The target is a NIPSNAP family protein from Aetokthonos hydrillicola.

Target sequence: MKYFATVWSNYDSNHTALLARFQNHTLQIWEKHGIRQAGFWTTLIGESNQQLTYMLAWDSMADREERWNAFLADPEWIAIRNETEKNGQLVRNISNSLLAPTAFSSVK

Starting nanobody, numbered sequentially along the chain: EVKLVESGGGLVQPGGSLRLSCAASGSINSFGNIGWYRQTPGKQRDLVADITRYGRIYYGDSVKGRFTISRDNTKNTVYLQMNSLKPEDTAVYYCYGYILAKGDYWGQGTQVTVSS

Here is the predicted structure of the unmutated complex.
Amino acid sequence: MKYFATVWSNYDSNHTALLARFQNHTLQIWEKHGIRQAGFWTTLIGESNQQLTYMLAWDSMADREERWNAFLADPEWIAIRNETEKNGQLVRNISNSLLAPTAFSSVK
Amino acid sequence: EVKLVESGGGLVQPGGSLRLSCAASGSINSFGNIGWYRQTPGKQRDLVADITRYGRIYYGDSVKGRFTISRDNTKNTVYLQMNSLKPEDTAVYYCYGYILAKGDYWGQGTQVTVSS
């Protein structure tokens, strides 16, 4: 594993719905495409206690492009996203970074 | 505890073939991804191939068309058929598995040497 993407999002009063979608749908759909998480965290101290931070692991930029685009085009995902967001977005803001681990990182 | 054990490595001439096997001590259906990485000294491990629980297969660019990954769920085993081997394929080959919410699992590695 050469790269990590960090993603965090603020969510409104619907943070329970976002977490439920990850647990019940998104993580299983990611397994379909071989998309691996490296961790999920809620925020105890920070800008918002409704902020979710997670990391995904990729073997290369090409690996990320292939698997992520397949996920985004997956009809199962599109149906779940549309249904869960029919009354409004679950994710208000997204920040995303692509990271390379250092040689001393415990996660590589 | 899940363990991954590789076998089938060895010395082969250029143009030859080898088949690697990876036996899992538990059900391989627990893995969201299972497959193979390889490493030469001083370099990072590179993806060779993986197969998802749902049967999607991904190959590294340098092995596409020459290597084939497959799985046998009844034997809890993943295979890597390596054809048209080149000296550049010389590496330690590691079985790798990922389990959602548990993380990464690595075998101990098996040496493949392609040399005349």

Every structure here is computed, and every effect on binding is a judgment from a modelled interface, not a measurement.

We begin with T52S/Y58G, in the binder's CDR2. Predicted binding after these substitutions is sharply reduced. In the starting design, our reference, T52 and Y58 hydrogen-bond to the backbone of target K32 and H33, and Y58 lies against target E66 and R67. Glycine removes that ring entirely, which may be why no reliable complex emerges.

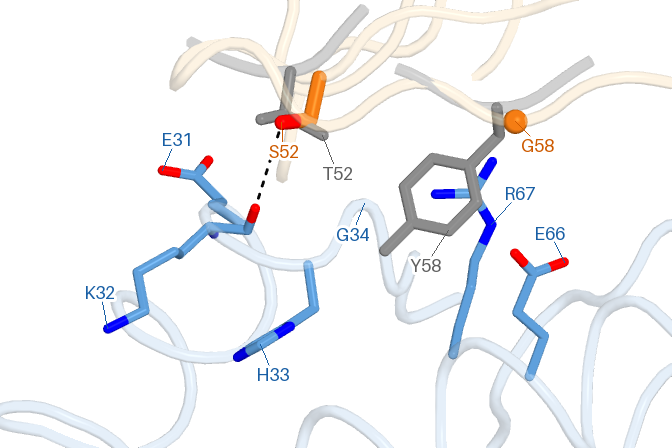
T52S/Y58G near target K32, H33, E66 and R67, with old side chains in gray, new ones in orange and target residues in blue. Dashes in these pictures mark polar contacts in a single prediction; the description keeps to bonds found in a majority of the models.

With D50T/Y96S, the binder is expected to bind much less avidly. D50, in CDR2, forms a salt bridge with target R67, while Y96, in CDR3, touches target M1 and hydrogen-bonds to R36. Threonine lacks the charge and serine the reach, and the model finds no convincing placement.

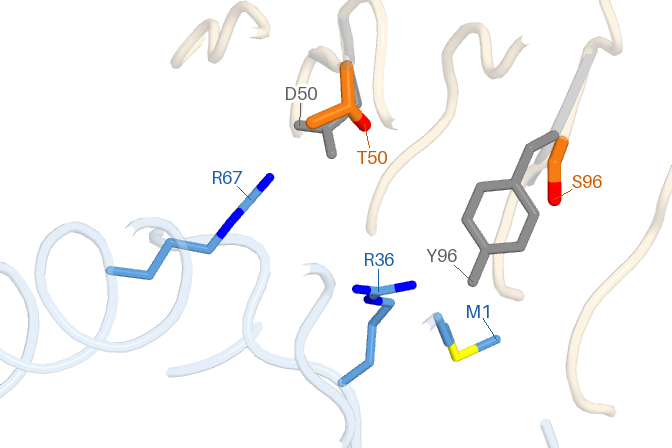
D50T/Y96S laid onto the reference pose, near target M1, R36 and R67.

Next comes N33W/Y58I, and the computed consequence for complex formation is a large loss. N33, in CDR1, nestles against target G34 and R36 and bonds to the G34 backbone. Tryptophan may be too big there, and isoleucine gives up the ring and hydroxyl at 58. The pose is too uncertain to separate those explanations.

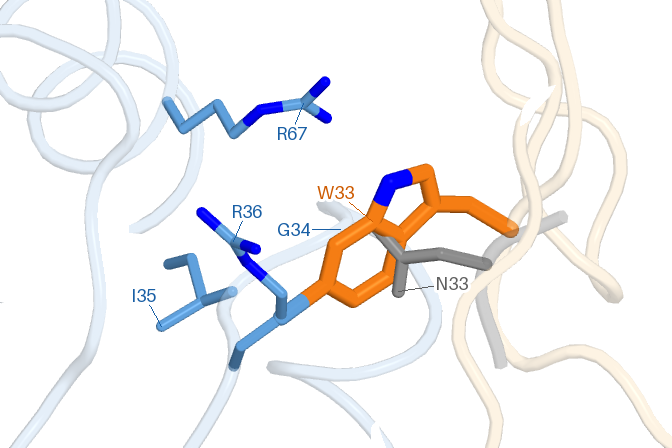
N33W beside target G34, I35 and R36.

The Y54W/Y98T candidate may well bind less tightly than the reference, by prediction. In CDR2, tryptophan covers target E31 and K32 as tyrosine did. In CDR3, threonine only grazes target R36, losing the tyrosine's packing and its bond to the Q37 backbone. Binder N33 and Y58 also lose hydrogen bonds, though the G32 backbone gains one. I suspect the shrinkage at 98.

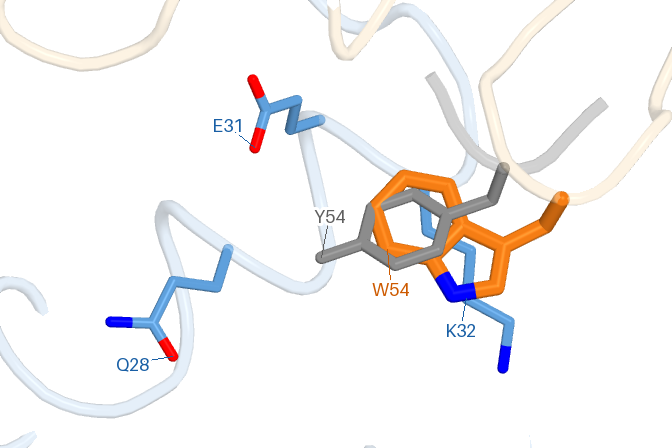
Y54W beside target Q28, E31 and K32.

After D50R/L100F, modelled binding is greatly reduced, with no dependable pose. Arginine at 50 would face target R67, turning attraction into repulsion. L100, in CDR3, fits against target L27, E31 and Q37, and a rigid ring might suit that partly polar pocket less well.

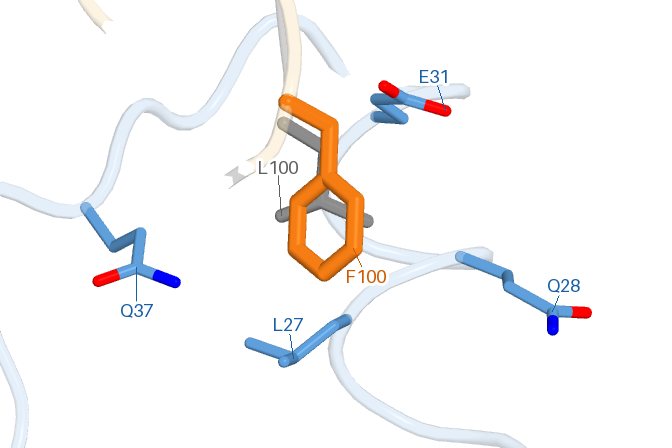
L100F among target L27, Q28, E31 and Q37.

With D50S/Y58Q, the prediction is far less avid binding. Both reference residues meet target R67, one by charge and one through its ring. Serine and glutamine can hydrogen-bond, but supply neither feature, which could explain why the model cannot settle on a complex.

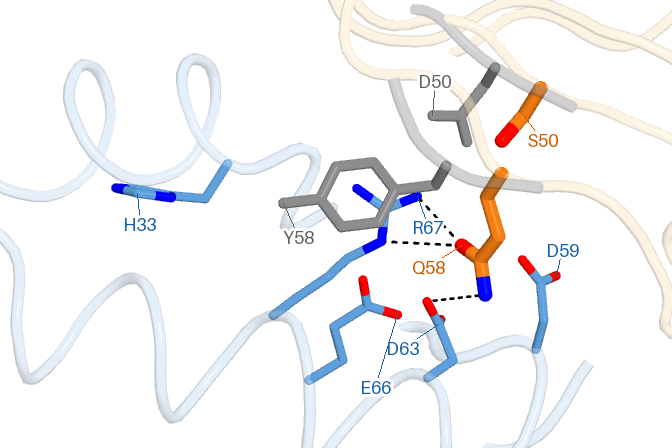
D50S/Y58Q near target H33, D59, E66 and R67.

For G32V/Y54R, the computed consequence is a heavy loss, and the placement is unreliable. Binder G32, in CDR1, only brushes target E31, so valine might crowd it or strain the loop. Arginine at 54 would put a positive charge where a ring rested on target K32.

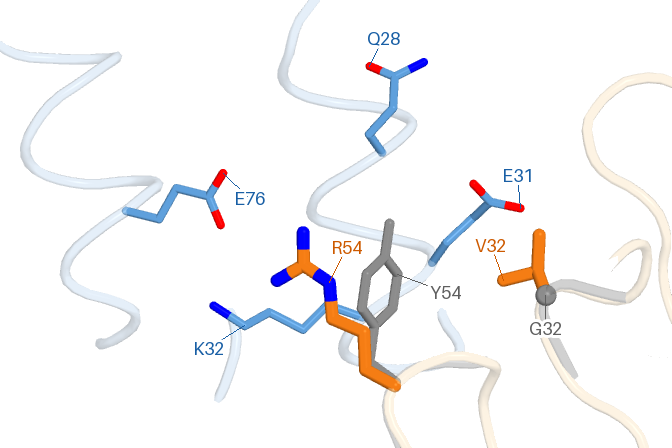
G32V/Y54R superimposed on the reference pose, near target Q28, E31 and K32.

The R53I/L100P candidate is expected to bind far less tightly than the reference. Isoleucine cannot keep the salt bridge from R53, in CDR2, to target E31. Proline shortens the side chain touching that same glutamate from position 100, and may bend CDR3. No trustworthy pose results.

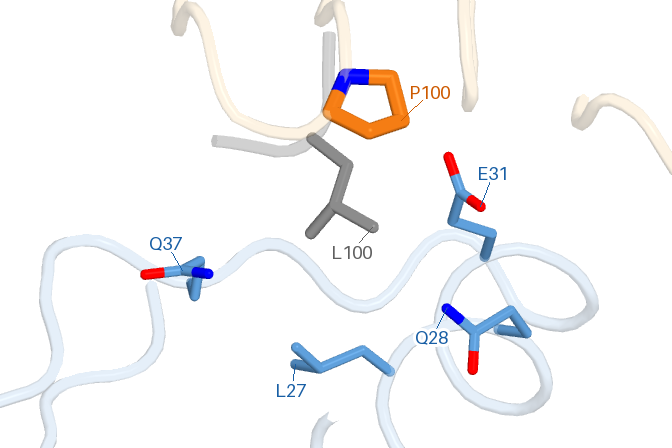
R53I's partner substitution L100P, laid onto the reference pose near target L27, E31 and Q37.

Predicted binding after Y54F/L100Q is improved. Phenylalanine keeps the packing on target E31 and K32, so the hydroxyl at 54 looks dispensable. Glutamine still touches target L27 and E31, and adds a hydrogen bond to Q37 that leucine could not make. That is a plausible source of the gain, although the substitutions arrive together. This candidate becomes the reference.

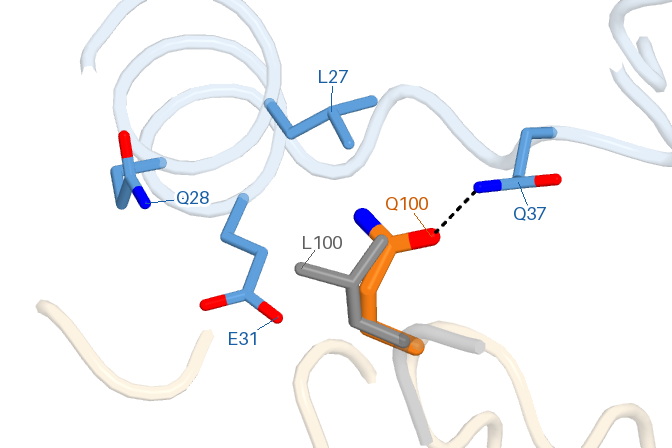
L100Q among target L27, Q28, E31 and Q37.

With R53S/Y96K, the modelled binder may well bind much less avidly. It docks differently: S53 bonds to target E66, and K96 pairs with target D59 and D63 while approaching the like-charged R67. The old links from these positions to target E31 and R36 are gone. So new salt bridges, by themselves, need not signal a better complex.

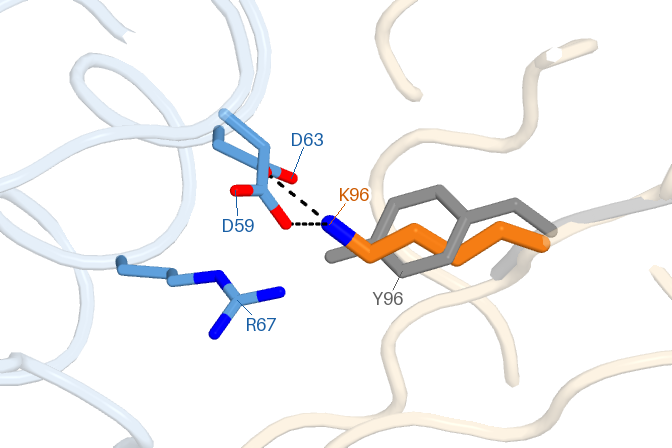
Y96K near target D59, D63 and R67, with the old binder laid onto the new pose.

Now consider N33D/Q100N, whose predicted consequence is a large loss, with no credible pose. Aspartate keeps the size of N33 but cannot donate its side-chain hydrogen bond to the target's G34 backbone. Asparagine at 100 is a carbon shorter than glutamine, and may fit less well between target L27 and Q37.

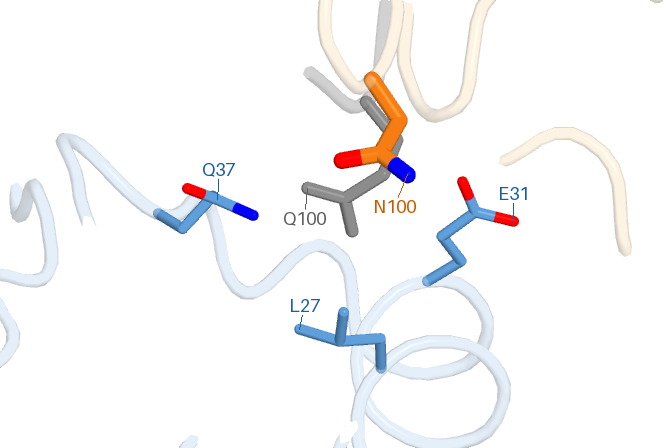
Q100N superimposed on the reference pose, near target L27, E31 and Q37.

The Y96R/D104F candidate is computed to bind about as tightly as the reference. These CDR3 substitutions look like a trade. R96 gains a salt bridge to target D59, but now sits near R36 as a like charge instead of a hydrogen-bond partner. F104 gives up a salt bridge to target K2 and packs against R36 and A57. Binder L47 and T52 lose some packing, and the reference stays.

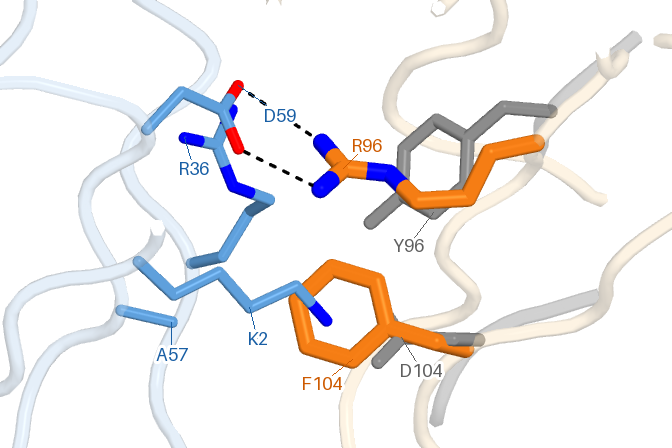
Y96R/D104F among target K2, R36, A57 and D59.

After R56I/Y98W, predicted binding is improved. In CDR2, isoleucine lets go of target H33 but stays against K32, removing a positive charge beside that lysine. Tryptophan trades the bond to the target's Q37 backbone for broader coverage of E31, R36 and Q37, and binder Q100 gains a bond to E31. Either substitution could be helping, and both enter the reference.

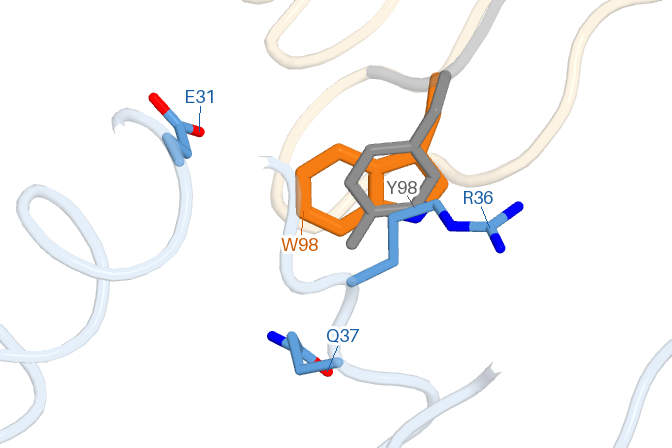
Y98W beside target E31, R36 and Q37.

With F54L/Y58F, we expect much less avid binding. Leucine still touches target K32, and F58 still meets E66 and R67, but without its hydroxyl it loses target H33. Farther away, binder W98 and Q100 disengage from target E31, and framework R45 loses a backbone bond to M1. Small substitutions seem to loosen the wider fit.

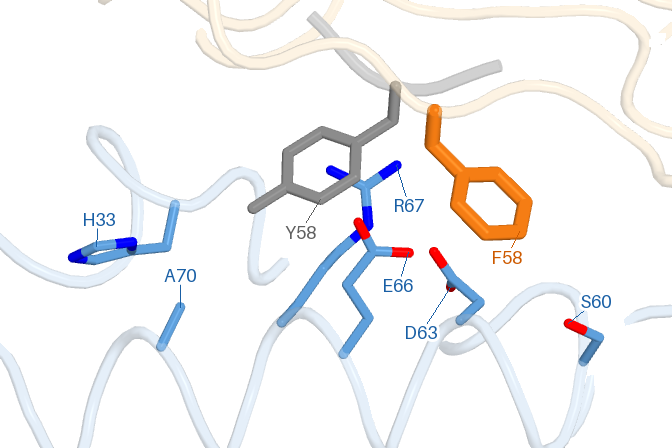
Y58F near target H33, D63, E66 and R67.

For I56P/W98Y, the modelled consequence is a large loss. Proline hardly reaches target K32 and may distort CDR2, since binder T52 and Y58 also lose packing. Tyrosine at 98 recovers the bond to the target's Q37 backbone but covers less surface. New packing from binder Q100 onto E31 apparently cannot compensate.

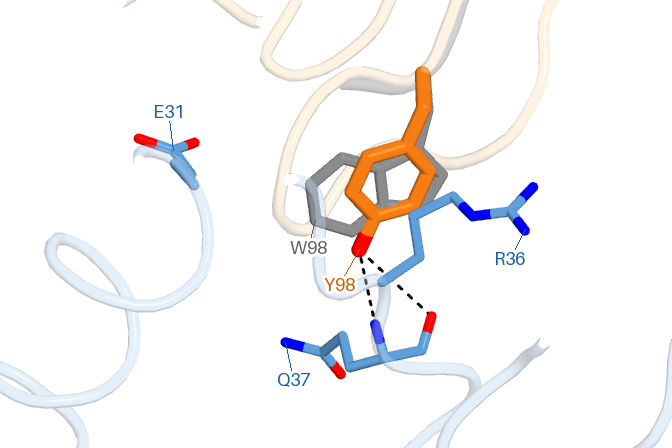
W98Y beside target E31, R36 and Q37.

The I56L/D104S candidate is predicted to bind far less tightly than the reference, and has no dependable pose. Leucine changes the branching against target K32, and serine removes the salt bridge to target K2. That bridge was lost earlier with no net penalty, albeit alongside new contacts, so the contacts do not fully explain this drop.

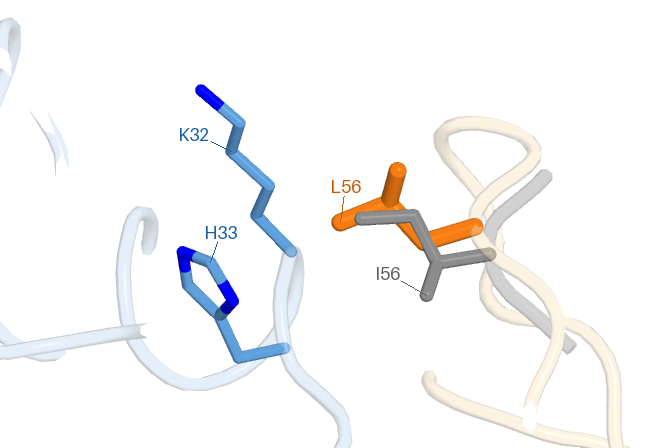
I56L beside target K32 and H33.

Computed binding after N33P/Q100R is improved. Proline gives up the hydrogen bond to target G34 but still fits against G34 and R36, and may stiffen CDR1. Arginine lies along target L27 and E31, exchanging glutamine's hydrogen bonds for a salt bridge with E31. Meanwhile binder Y58 leaves target H33 and picks up D63, so its H33 bond appears optional, as does the R45 backbone bond, also lost. The pair carries forward into the reference.

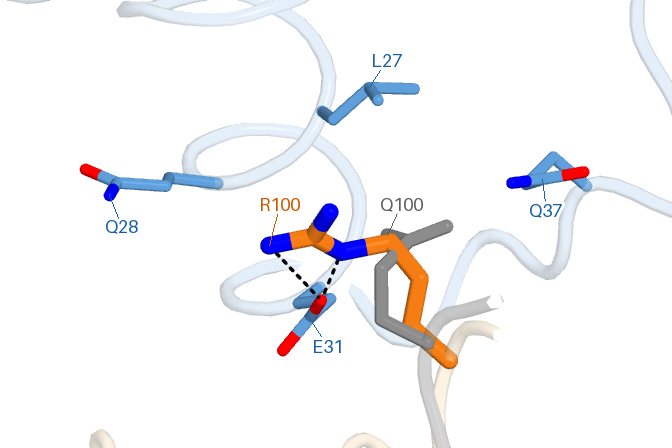
Q100R among target L27, Q28, E31 and Q37.

With D50Q/I56Y, the binder is expected to bind much less avidly. Glutamine reduces the salt bridge with target R67 to a hydrogen bond, while tyrosine reaches both K32 and H33. Binder Y96 and W98 gain packing, and L47 and Y58 lose some. I would suspect the missing charge, since every candidate that replaces D50 fares badly, though always with a second substitution.

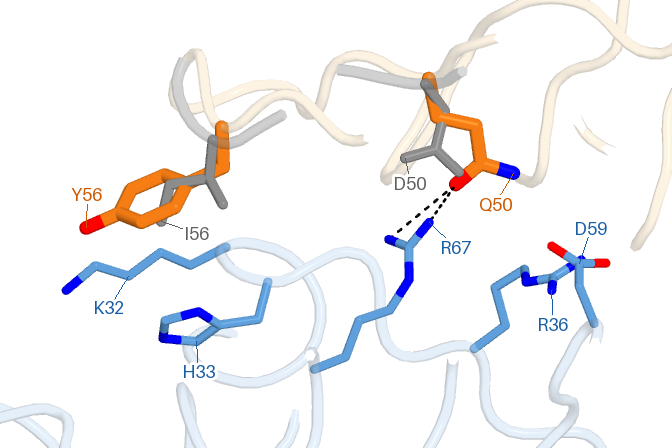
D50Q/I56Y near target K32, H33, D59 and R67.

For W98Y/R100N, the predicted consequence is a loss. Tyrosine again swaps packing on target Q37 for a bond to its backbone. Asparagine hydrogen-bonds to Q37 too, but gives up target L27 and the salt bridge with E31. Those extra hydrogen bonds seem a poor exchange for reach and charge.

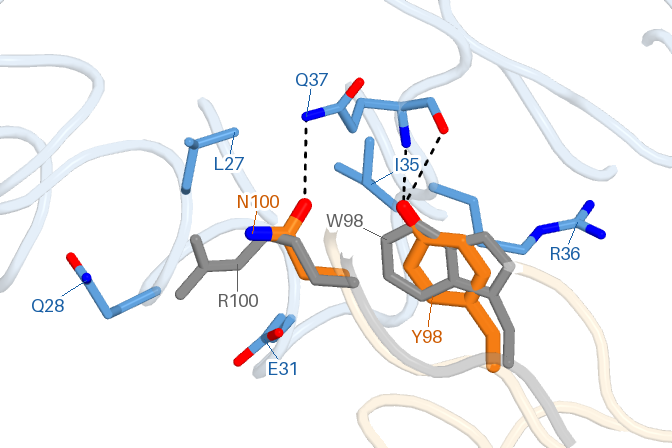
W98Y/R100N near target L27, E31, R36 and Q37.

The best design overall is therefore the reference carrying N33P/Y54F/R56I/Y98W/L100R relative to the start. Its modelled interface is confident, and its predicted binding is far better than the starting nanobody's.

Final sequence: EVKLVESGGGLVQPGGSLRLSCAASGSINSFGPIGWYRQTPGKQRDLVADITRFGIIYYGDSVKGRFTISRDNTKNTVYLQMNSLKPEDTAVYYCYGWIRAKGDYWGQGTQVTVSS

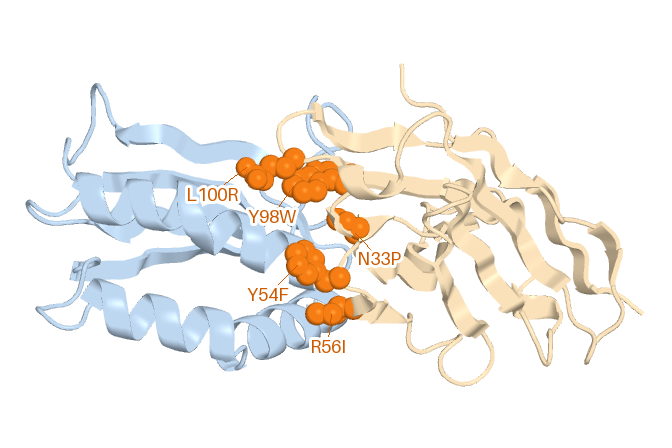
The whole final complex, with the target in pale blue, the binder in pale orange and the side chains that differ from the start as orange spheres.

So what does this target want? Every candidate changes two residues, so preferences at single positions remain inferences. The predictions favor matched charges: binder R53 and R100 against target E31, D50 against target R67, and D104 against target K2. At 100, a long side chain with a polar tip can both touch target L27 and engage its polar neighbors.

They also favor packing over the target's long side chains: binder W98 across R36 and Q37, Y58 across D63, E66 and R67, and F54 and I56 against K32. Compact P33 suits the spot by target G34. Binder T52 and Y96 supply hydrogen bonds to the target's K32 backbone and to R36, while framework Y37 and L47 rest on target D59.

The predictions argue against removing the charge at binder position 50 or 53, replacing Y58, shrinking W98, adding bulk at 32 or 33, or putting proline at 56 or 100. And they reward an extra hydrogen bond or salt bridge only when the surrounding fit survives.